Antibody variants against a TusA-related sulfurtransferase

The target is a TusA-related sulfurtransferase from Clostridium gasigenes: MILIDGRGLSCPQPVVLTKKGLVEDKKGIDILVDCNTAKQNIIRYCEGVGYKVTIESKDEDILLKIRK

The starting antibody Fv, numbered sequentially along each chain, is: VH: QVQLVESGGGLVQPGGSLRLSCAASGFTFSNYGMSWVRQAPGKGLEWVSAIRHNGRTTYYADSVKGRFTISRDNSKNTLYLQMNSLRAEDTAVYYCARNGGKLYYIFGSDVWGQGTLVTVSS VL: QSALTQPASVSGSPGQSITISCTGTSSDFGSPSIVSWYQQHPGKAPKLMIYGVSRRPSGVSNRFSGSKSGNTASLTISGLQAGDEADYYCSSYNFKRDRVVFGTGTKVEIK

Here is the predicted structure of the unmutated complex.
Amino acid sequence: MILIDGRGLSCPQPVVLTKKGLVEDKKGIDILVDCNTAKQNIIRYCEGVGYKVTIESKDEDILLKIRK
Amino acid sequence: QVQLVESGGGLVQPGGSLRLSCAASGFTFSNYGMSWVRQAPGKGLEWVSAIRHNGRTTYYADSVKGRFTISRDNSKNTLYLQMNSLRAEDTAVYYCARNGGKLYYIFGSDVWGQGTLVTVSS
Amino acid sequence: QSALTQPASVSGSPGQSITISCTGTSSDFGSPSIVSWYQQHPGKAPKLMIYGVSRRPSGVSNRFSGSKSGNTASLTISGLQAGDEADYYCSSYNFKRDRVVFGTGTKVEIK
């Protein structure tokens, strides 16, 4: 499973990395972000293209698990 | 050409201090997390510290926490490691390394400097 | 925080395949975690050979492959060549620890 570190990036970049990661592994990826805007944008993109997203949090960091 | 060059190593007595520098060139430094990794003579690699691209979040191995401080100056494309209260077991070659990769799904280090030697000896 | 366990050395003949193991705890390899492999020739800085468990950076030969099963990651080198003699280190990043841990290192020898 690919894990992408999108923490500390400006908001468009985490969605761009998510899209590129899903091209590399169509079964799913994991991505780390550190703001709610990035989280919400990734969820909206992924659900719009047929993936489910589950979330784990640790402190200020948010792990998005993107599958199928 | 992407390059990292460490400097500031040398001989120091136990309890002393050193500041290491790492000059970055050939890439947009402010887009990348950075790490320090050390290797004692004849031994394996040991992760020391990491810093996020904007300098706000830092991480330390337990063996150096409280004694070492990682920092960066993005306007100078330079990474730093302030080492205080040095011990003999801190003797090692210290490498500067760029974290992440082309798609930010690499937590390994894809660019390394050639290292700078720190010797802590009484 | 313990280093990941690797054999001290592995040897093989030119043209053979060898596998280097890298064993940790469930905390080291549990989701989410990332495994990387580095090659280091004497007197040189490490070079990234494998990232994301099984992916190769551009310019790394397809003779190098990585995998993970349970708490063990593996690096396989096929078609051994003299230039493959080096030390090899695995590393793991785990989100829950938010730390990187290196393996103990494996010396690859070609007979």

All structures here are computed models, and every binding outcome is a prediction drawn from them rather than a measurement.

1. Binding under heavy-chain R52P and Y105H with light-chain R55K and Y93F is predicted to be impaired, and the variant cannot be docked with confidence. In the starting design, heavy-chain R52 forms a salt bridge with target D61 and Y105 rests on target I2 and I4. Light-chain R55 pairs with target E24, and Y93 touches target L3. Any of these could matter. The starting design remains the template, the best design so far, on which the next variant is built.

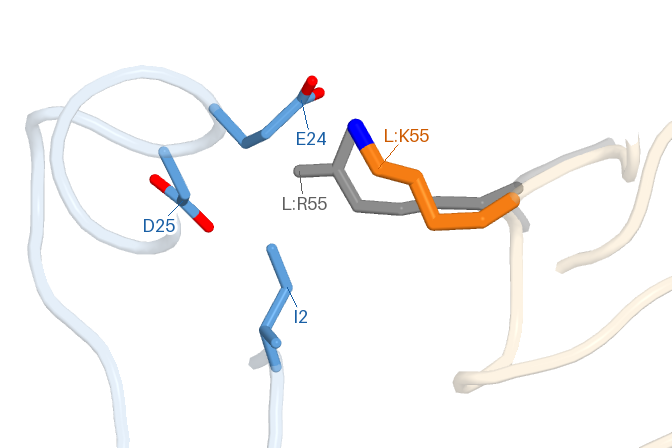
Light-chain R55K, overlaid on the earlier pose near target I2, E24 and D25, with the old side chain gray, the new one orange and target residues blue. In every panel, a dashed line is a polar contact in that particular model; some don't hold up in repeat predictions, and the text doesn't count them.

2. Here heavy-chain H53G, K102G and L103Y and light-chain K96Y are examined. Predicted binding is greatly enhanced. In CDR-H3, L103 only grazes target L17, whereas Y103 lies against target E24; position 102 has no steady contact before or after. Light-chain Y96 hydrogen-bonds to target E56, which the lysine hardly reached. In CDR-H2, G53 gives up the histidine's packing on target G8, but heavy-chain R52 and N54 close in, N54 making a backbone hydrogen bond to G8. Removing bulk may let the loops meet, though no replacement can be credited alone. This becomes the template.

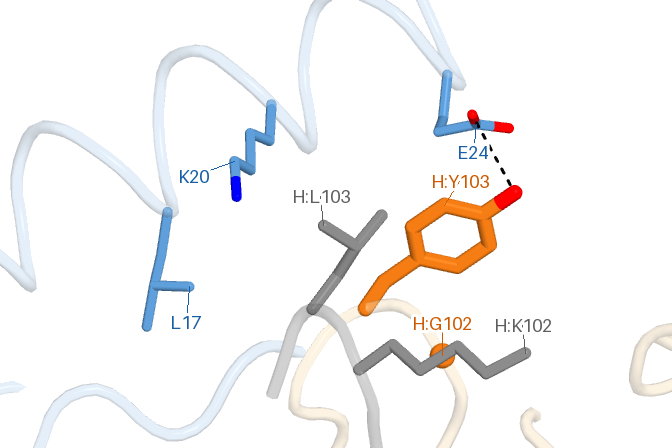
Heavy-chain L103Y and K102G with target L17, K20 and E24.

3. The next variant combines heavy-chain R52K, N54T and I106F with light-chain Y96P, which hurt predicted binding badly and leave no reliable pose. In the template, heavy-chain R52 bridges target D34 and D61, an arrangement that lysine's single charged group may struggle to copy. Heavy-chain N54 holds target G8, and I106 lies along target L3, I4 and D5. Proline also cannot supply light-chain Y96's hydrogen bond to target E56. The template is kept.

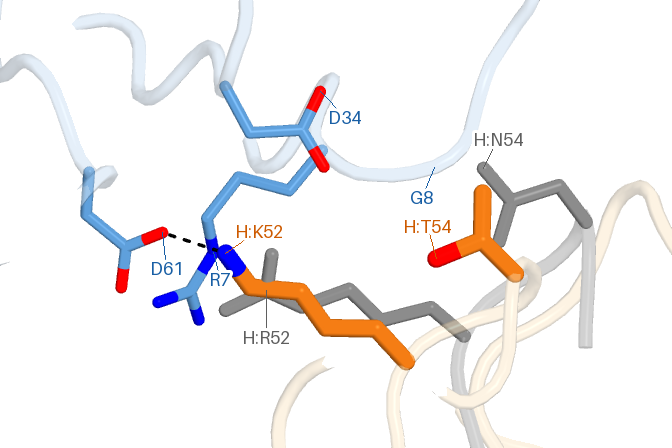
Heavy-chain R52K and N54T with target R7, G8, D34 and D61.

4. As for heavy-chain Y32V and N54W, the antibody is expected to bind worse. Y32 in CDR-H1 only brushes target L9, and valine makes no lasting contact. W54 loses the asparagine's backbone bond and packing with target G8, while heavy-chain R52 loses G8 and its salt bridges to target D34 and D61. The large indole may push CDR-H2 away. Neither replacement is retained.

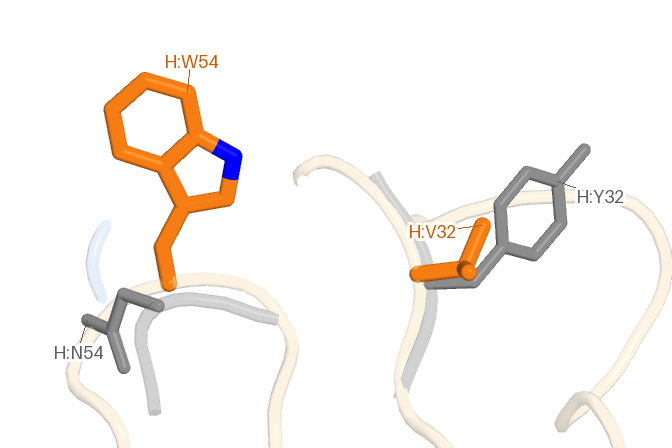
Heavy-chain N54W and Y32V, with the old binder overlaid on the new pose and no target residue near enough to draw.

5. With heavy-chain N99Q, the variant likely ranks alongside the template as a binder. Neither amide, at the base of CDR-H3, makes steady contact with the target, which fits the extra methylene having little effect. The template keeps N99.

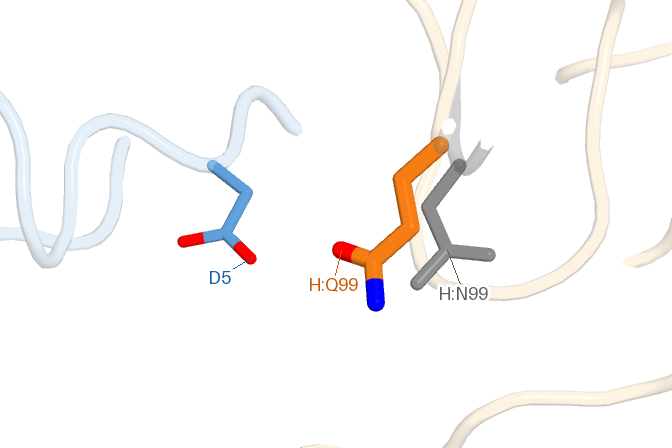
Heavy-chain N99Q with target D5.

6. Binding under heavy-chain S30N, Y103F and Y105H with light-chain R55H is predicted to be preserved. Heavy-chain F103 extends its packing from target E24 to I2, I4 and G21, and H105 gains a backbone hydrogen bond to target D5. Against that, heavy-chain I106 slips off target L3 and D5, and light-chain H55 keeps target I2 but loses the salt bridge to D25. Heavy-chain position 30 stays peripheral. Gains and losses may cancel, and the template stands.

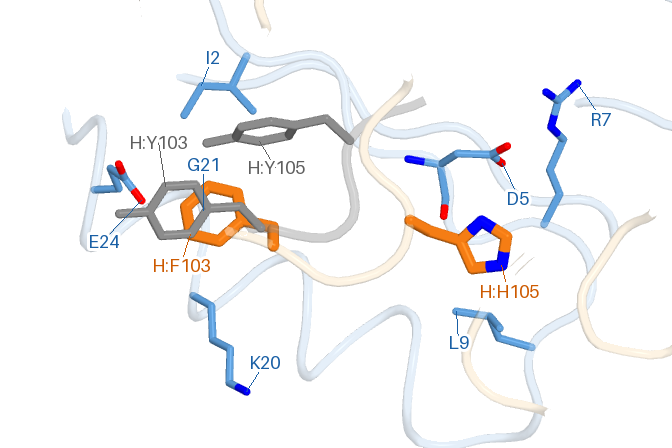
Heavy-chain Y103F and Y105H with target residues including I2, D5, G21 and E24.

7. Here heavy-chain Y59F and light-chain F95L are examined. Modelled binding is diminished. F95 in CDR-L3 covers target L32, K58, D61 and L63, while leucine reaches only L32 and L63. The broad ring seems better suited to spanning this strand surface, although heavy-chain position 59 also loses a faint contact with target R7. Both replacements are dropped.

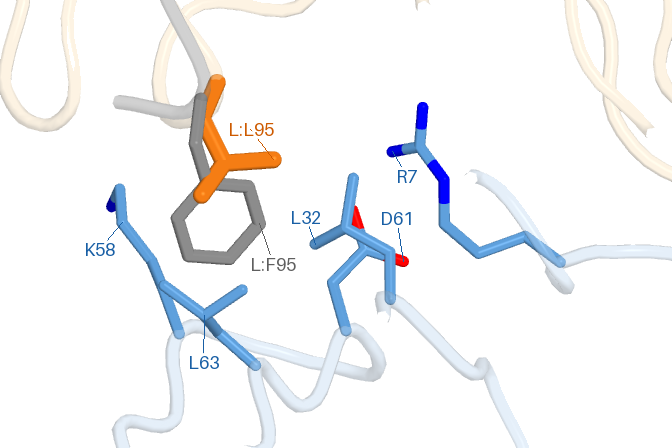
Light-chain F95L with target R7, L32, K58, D61 and L63.

8. Heavy-chain I106W and light-chain D98Y are evaluated together, and hurt predicted binding. W106 loses the isoleucine's hold on target L3, I4 and D5, perhaps because it cannot fit against the strand. Y98 still touches target R7, but cannot form the aspartate's salt bridge. In the light chain, Y96 gains target K58, while P32 loses target L63 and F95 loses target D61. The template is unchanged.

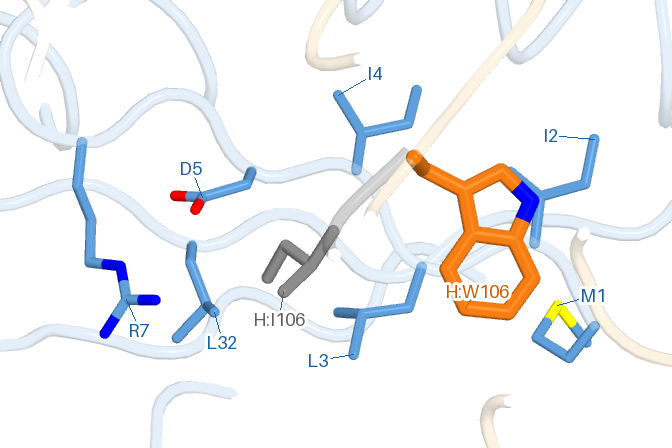
Heavy-chain I106W with target residues including L3, I4, D5 and R7.

9. As for heavy-chain N54P, the antibody is predicted to bind far worse, with no dependable pose. The cost here belongs to position 54 alone. N54 bonds to target G8 through its backbone, and proline, which lacks an amide hydrogen and restricts backbone angles, probably disrupts that pairing or the turn supporting it. N54 stays.

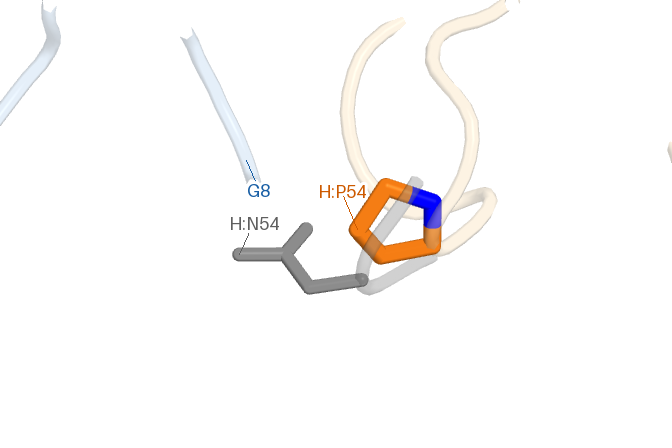
Heavy-chain N54P with target G8.

10. With heavy-chain G53H and light-chain P32Y, I34T and V100L, the variant likely ranks far below the template as a binder, despite several new contacts. Heavy-chain H53 packs on target G8 and hydrogen-bonds to D34. Light-chain Y32 trades target L63 for M1, L3 and a hydrogen bond to D30, and light-chain R55 and F95 gain polar contacts. However, light-chain T34 loses target L3, and heavy-chain R52 and N54 both lose target G8, reversing their gain in variant 2. That may be the larger cost. Light-chain position 100 stays out of contact. Nothing is carried forward.

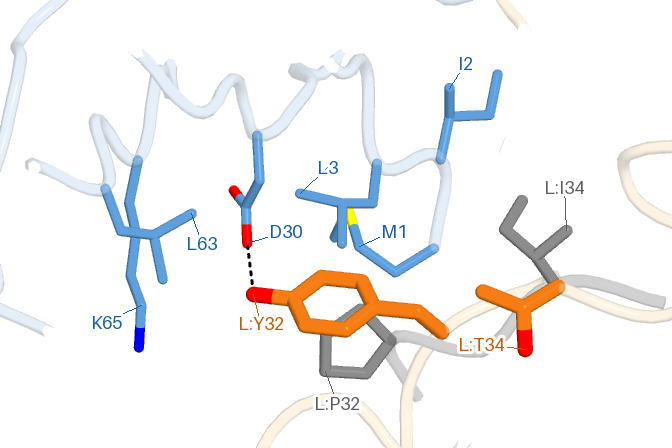
Light-chain P32Y and I34T near target M1, L3, D30 and L63, with the old binder overlaid on the new pose.

11. Binding under heavy-chain G53D and Y59W with light-chain R55Y and F95H is predicted to be severely impaired, and the pose is uncertain. Heavy-chain D53 adds bulk and negative charge where glycine skims target G8, and W59 enlarges a residue at the edge of target R7. Light-chain Y55 cannot form a salt bridge with target D25, and H95 offers a more polar ring to target L32 and L63. These possible costs cannot be separated, and the template stands.

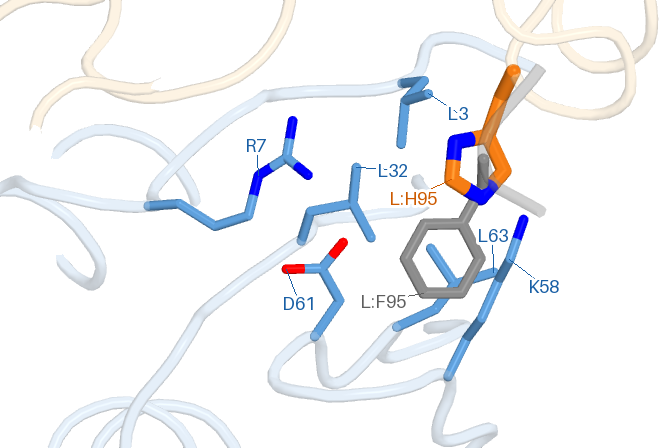
Light-chain F95H with target residues including L32, K58, D61 and L63.

12. Here heavy-chain N54G and light-chain R55V are examined. Computed binding is sharply diminished. G54 loses the backbone bond to target G8 and scarcely touches it, and heavy-chain R52 loses G8 too. Since glycine can still make backbone bonds, the asparagine may help shape the loop. In CDR-L2, the short, neutral V55 gives up both target I2 and the salt bridge to D25. Neither replacement is kept.

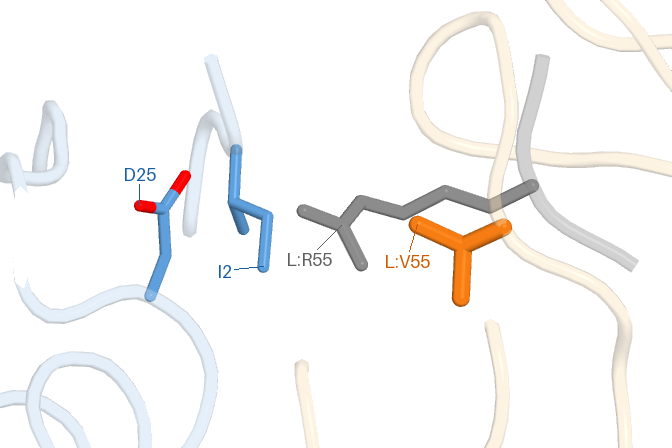
Light-chain R55V with target I2 and D25.

13. Heavy-chain I106A is evaluated alone, and helps predicted binding. Isoleucine packs along target L3, I4 and D5; alanine packs only on L3, but adds a backbone hydrogen bond to it. Light-chain R55 also gains a salt bridge to target E24. A small side chain probably lets CDR-H3 approach the strand more closely, consistent with the poorer variants carrying phenylalanine or tryptophan here. This becomes the template.

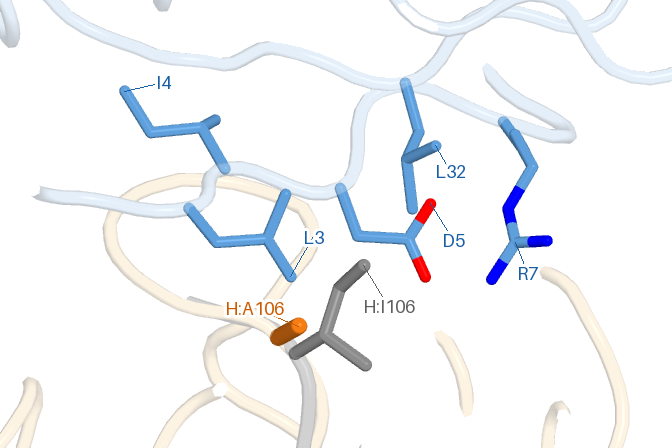
Heavy-chain I106A with target L3, I4, D5, R7 and L32.

14. As for heavy-chain R52E and Y104P, the antibody is expected to bind much worse, and no convincing pose emerges. E52 puts a negative charge where arginine pairs with target D34 and D61, so repulsion is plausible. Y104 only skims the target around I4 and L17, but proline could distort CDR-H3. The template is retained.

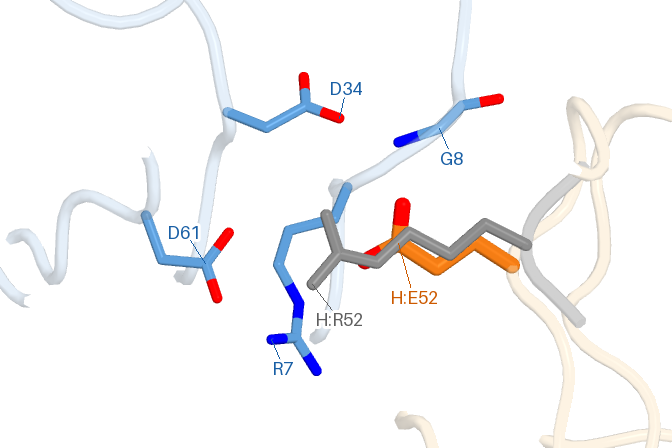
Heavy-chain R52E with target R7, G8, D34 and D61.

15. With heavy-chain G53Y and Y104L and light-chain R55T and V100T, the variant likely ranks far below the template as a binder, again without a trustworthy pose. Heavy-chain Y53 may crowd target G8, and light-chain T55 cannot keep the salt bridge to target E24. In the template, heavy-chain Y104 touches the target only lightly and light-chain V100 has no steady contact, so contacts say little about those replacements. None is adopted.

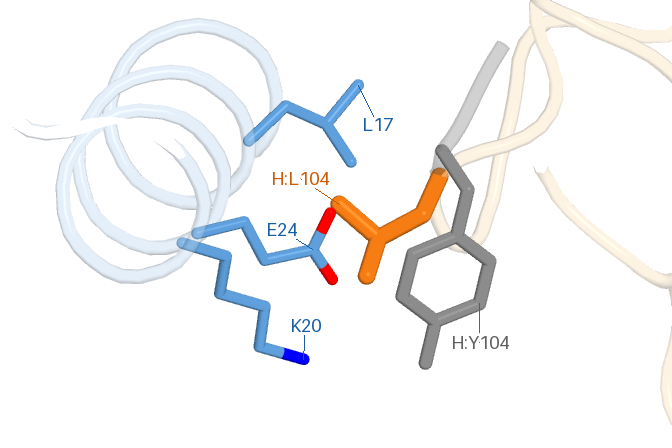
Heavy-chain Y104L with target L17, K20 and E24.

16. Binding under heavy-chain N99Q and light-chain I34T is predicted to be improved. Q99, like the asparagine, has no steady target contact. T34 in CDR-L1 loosens the isoleucine's packing on target L3, while heavy-chain Y103 regains packing on target E24. The contacts do not really explain the gain. N99Q was neutral on an earlier template, but that does not establish I34T as the cause. Both are carried forward.

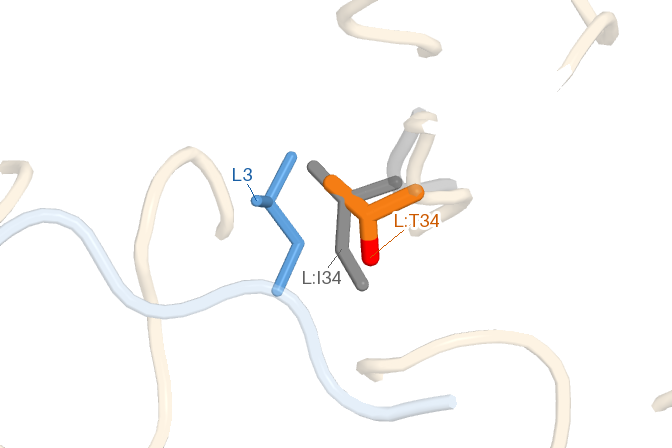
Light-chain I34T with target L3.

Variant 16 is the best design overall, with a confidently modelled interface and predicted binding far better than at the start. It carries heavy-chain H53G, N99Q, K102G, L103Y and I106A, and light-chain I34T and K96Y.

Its sequence is: VH: QVQLVESGGGLVQPGGSLRLSCAASGFTFSNYGMSWVRQAPGKGLEWVSAIRGNGRTTYYADSVKGRFTISRDNSKNTLYLQMNSLRAEDTAVYYCARQGGGYYYAFGSDVWGQGTLVTVSS VL: QSALTQPASVSGSPGQSITISCTGTSSDFGSPSTVSWYQQHPGKAPKLMIYGVSRRPSGVSNRFSGSKSGNTASLTISGLQAGDEADYYCSSYNFYRDRVVFGTGTKVEIK

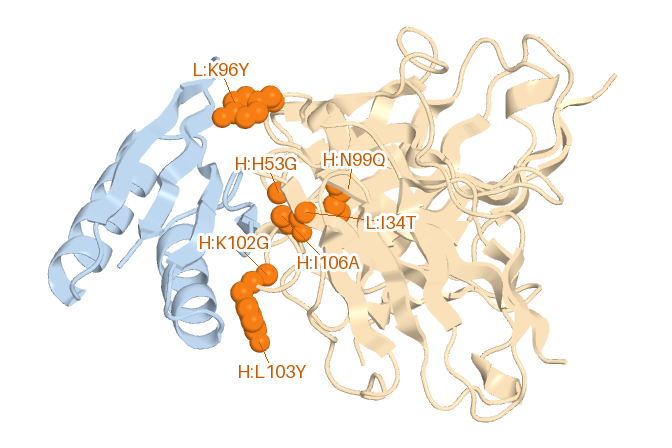
The final complex, with the target pale blue, the binder pale orange and side chains that differ from the start as orange spheres.

For this target, the predictions favor a close approach by the heavy-chain loops. Glycine at 53 and asparagine at 54 suit the loop around target G8, with arginine at 52 bridging target D34 and D61. Alanine at 106 suits the target strand from L3 to D5, and an aromatic at 103 lies against the helix at target E24. Of these, only positions 54 and 106 were changed in isolation.

In the light chain, the models favor phenylalanine at 95 over target L32 and L63, tyrosine at 96 to hydrogen-bond with target E56, and aspartate at 98 opposite target R7. Tyrosine at 93 and proline at 32 add contacts with target L3 and L63, respectively. Arginine at 55 complements target E24 and D25, although histidine was tolerated alongside other replacements.

The predictions argue against proline at heavy-chain 54 and, less directly, against bulk at heavy-chain 53, 54 or 106 and loss of arginine at heavy-chain 52. New contacts elsewhere do not appear to make up for pulling CDR-H2 off target G8.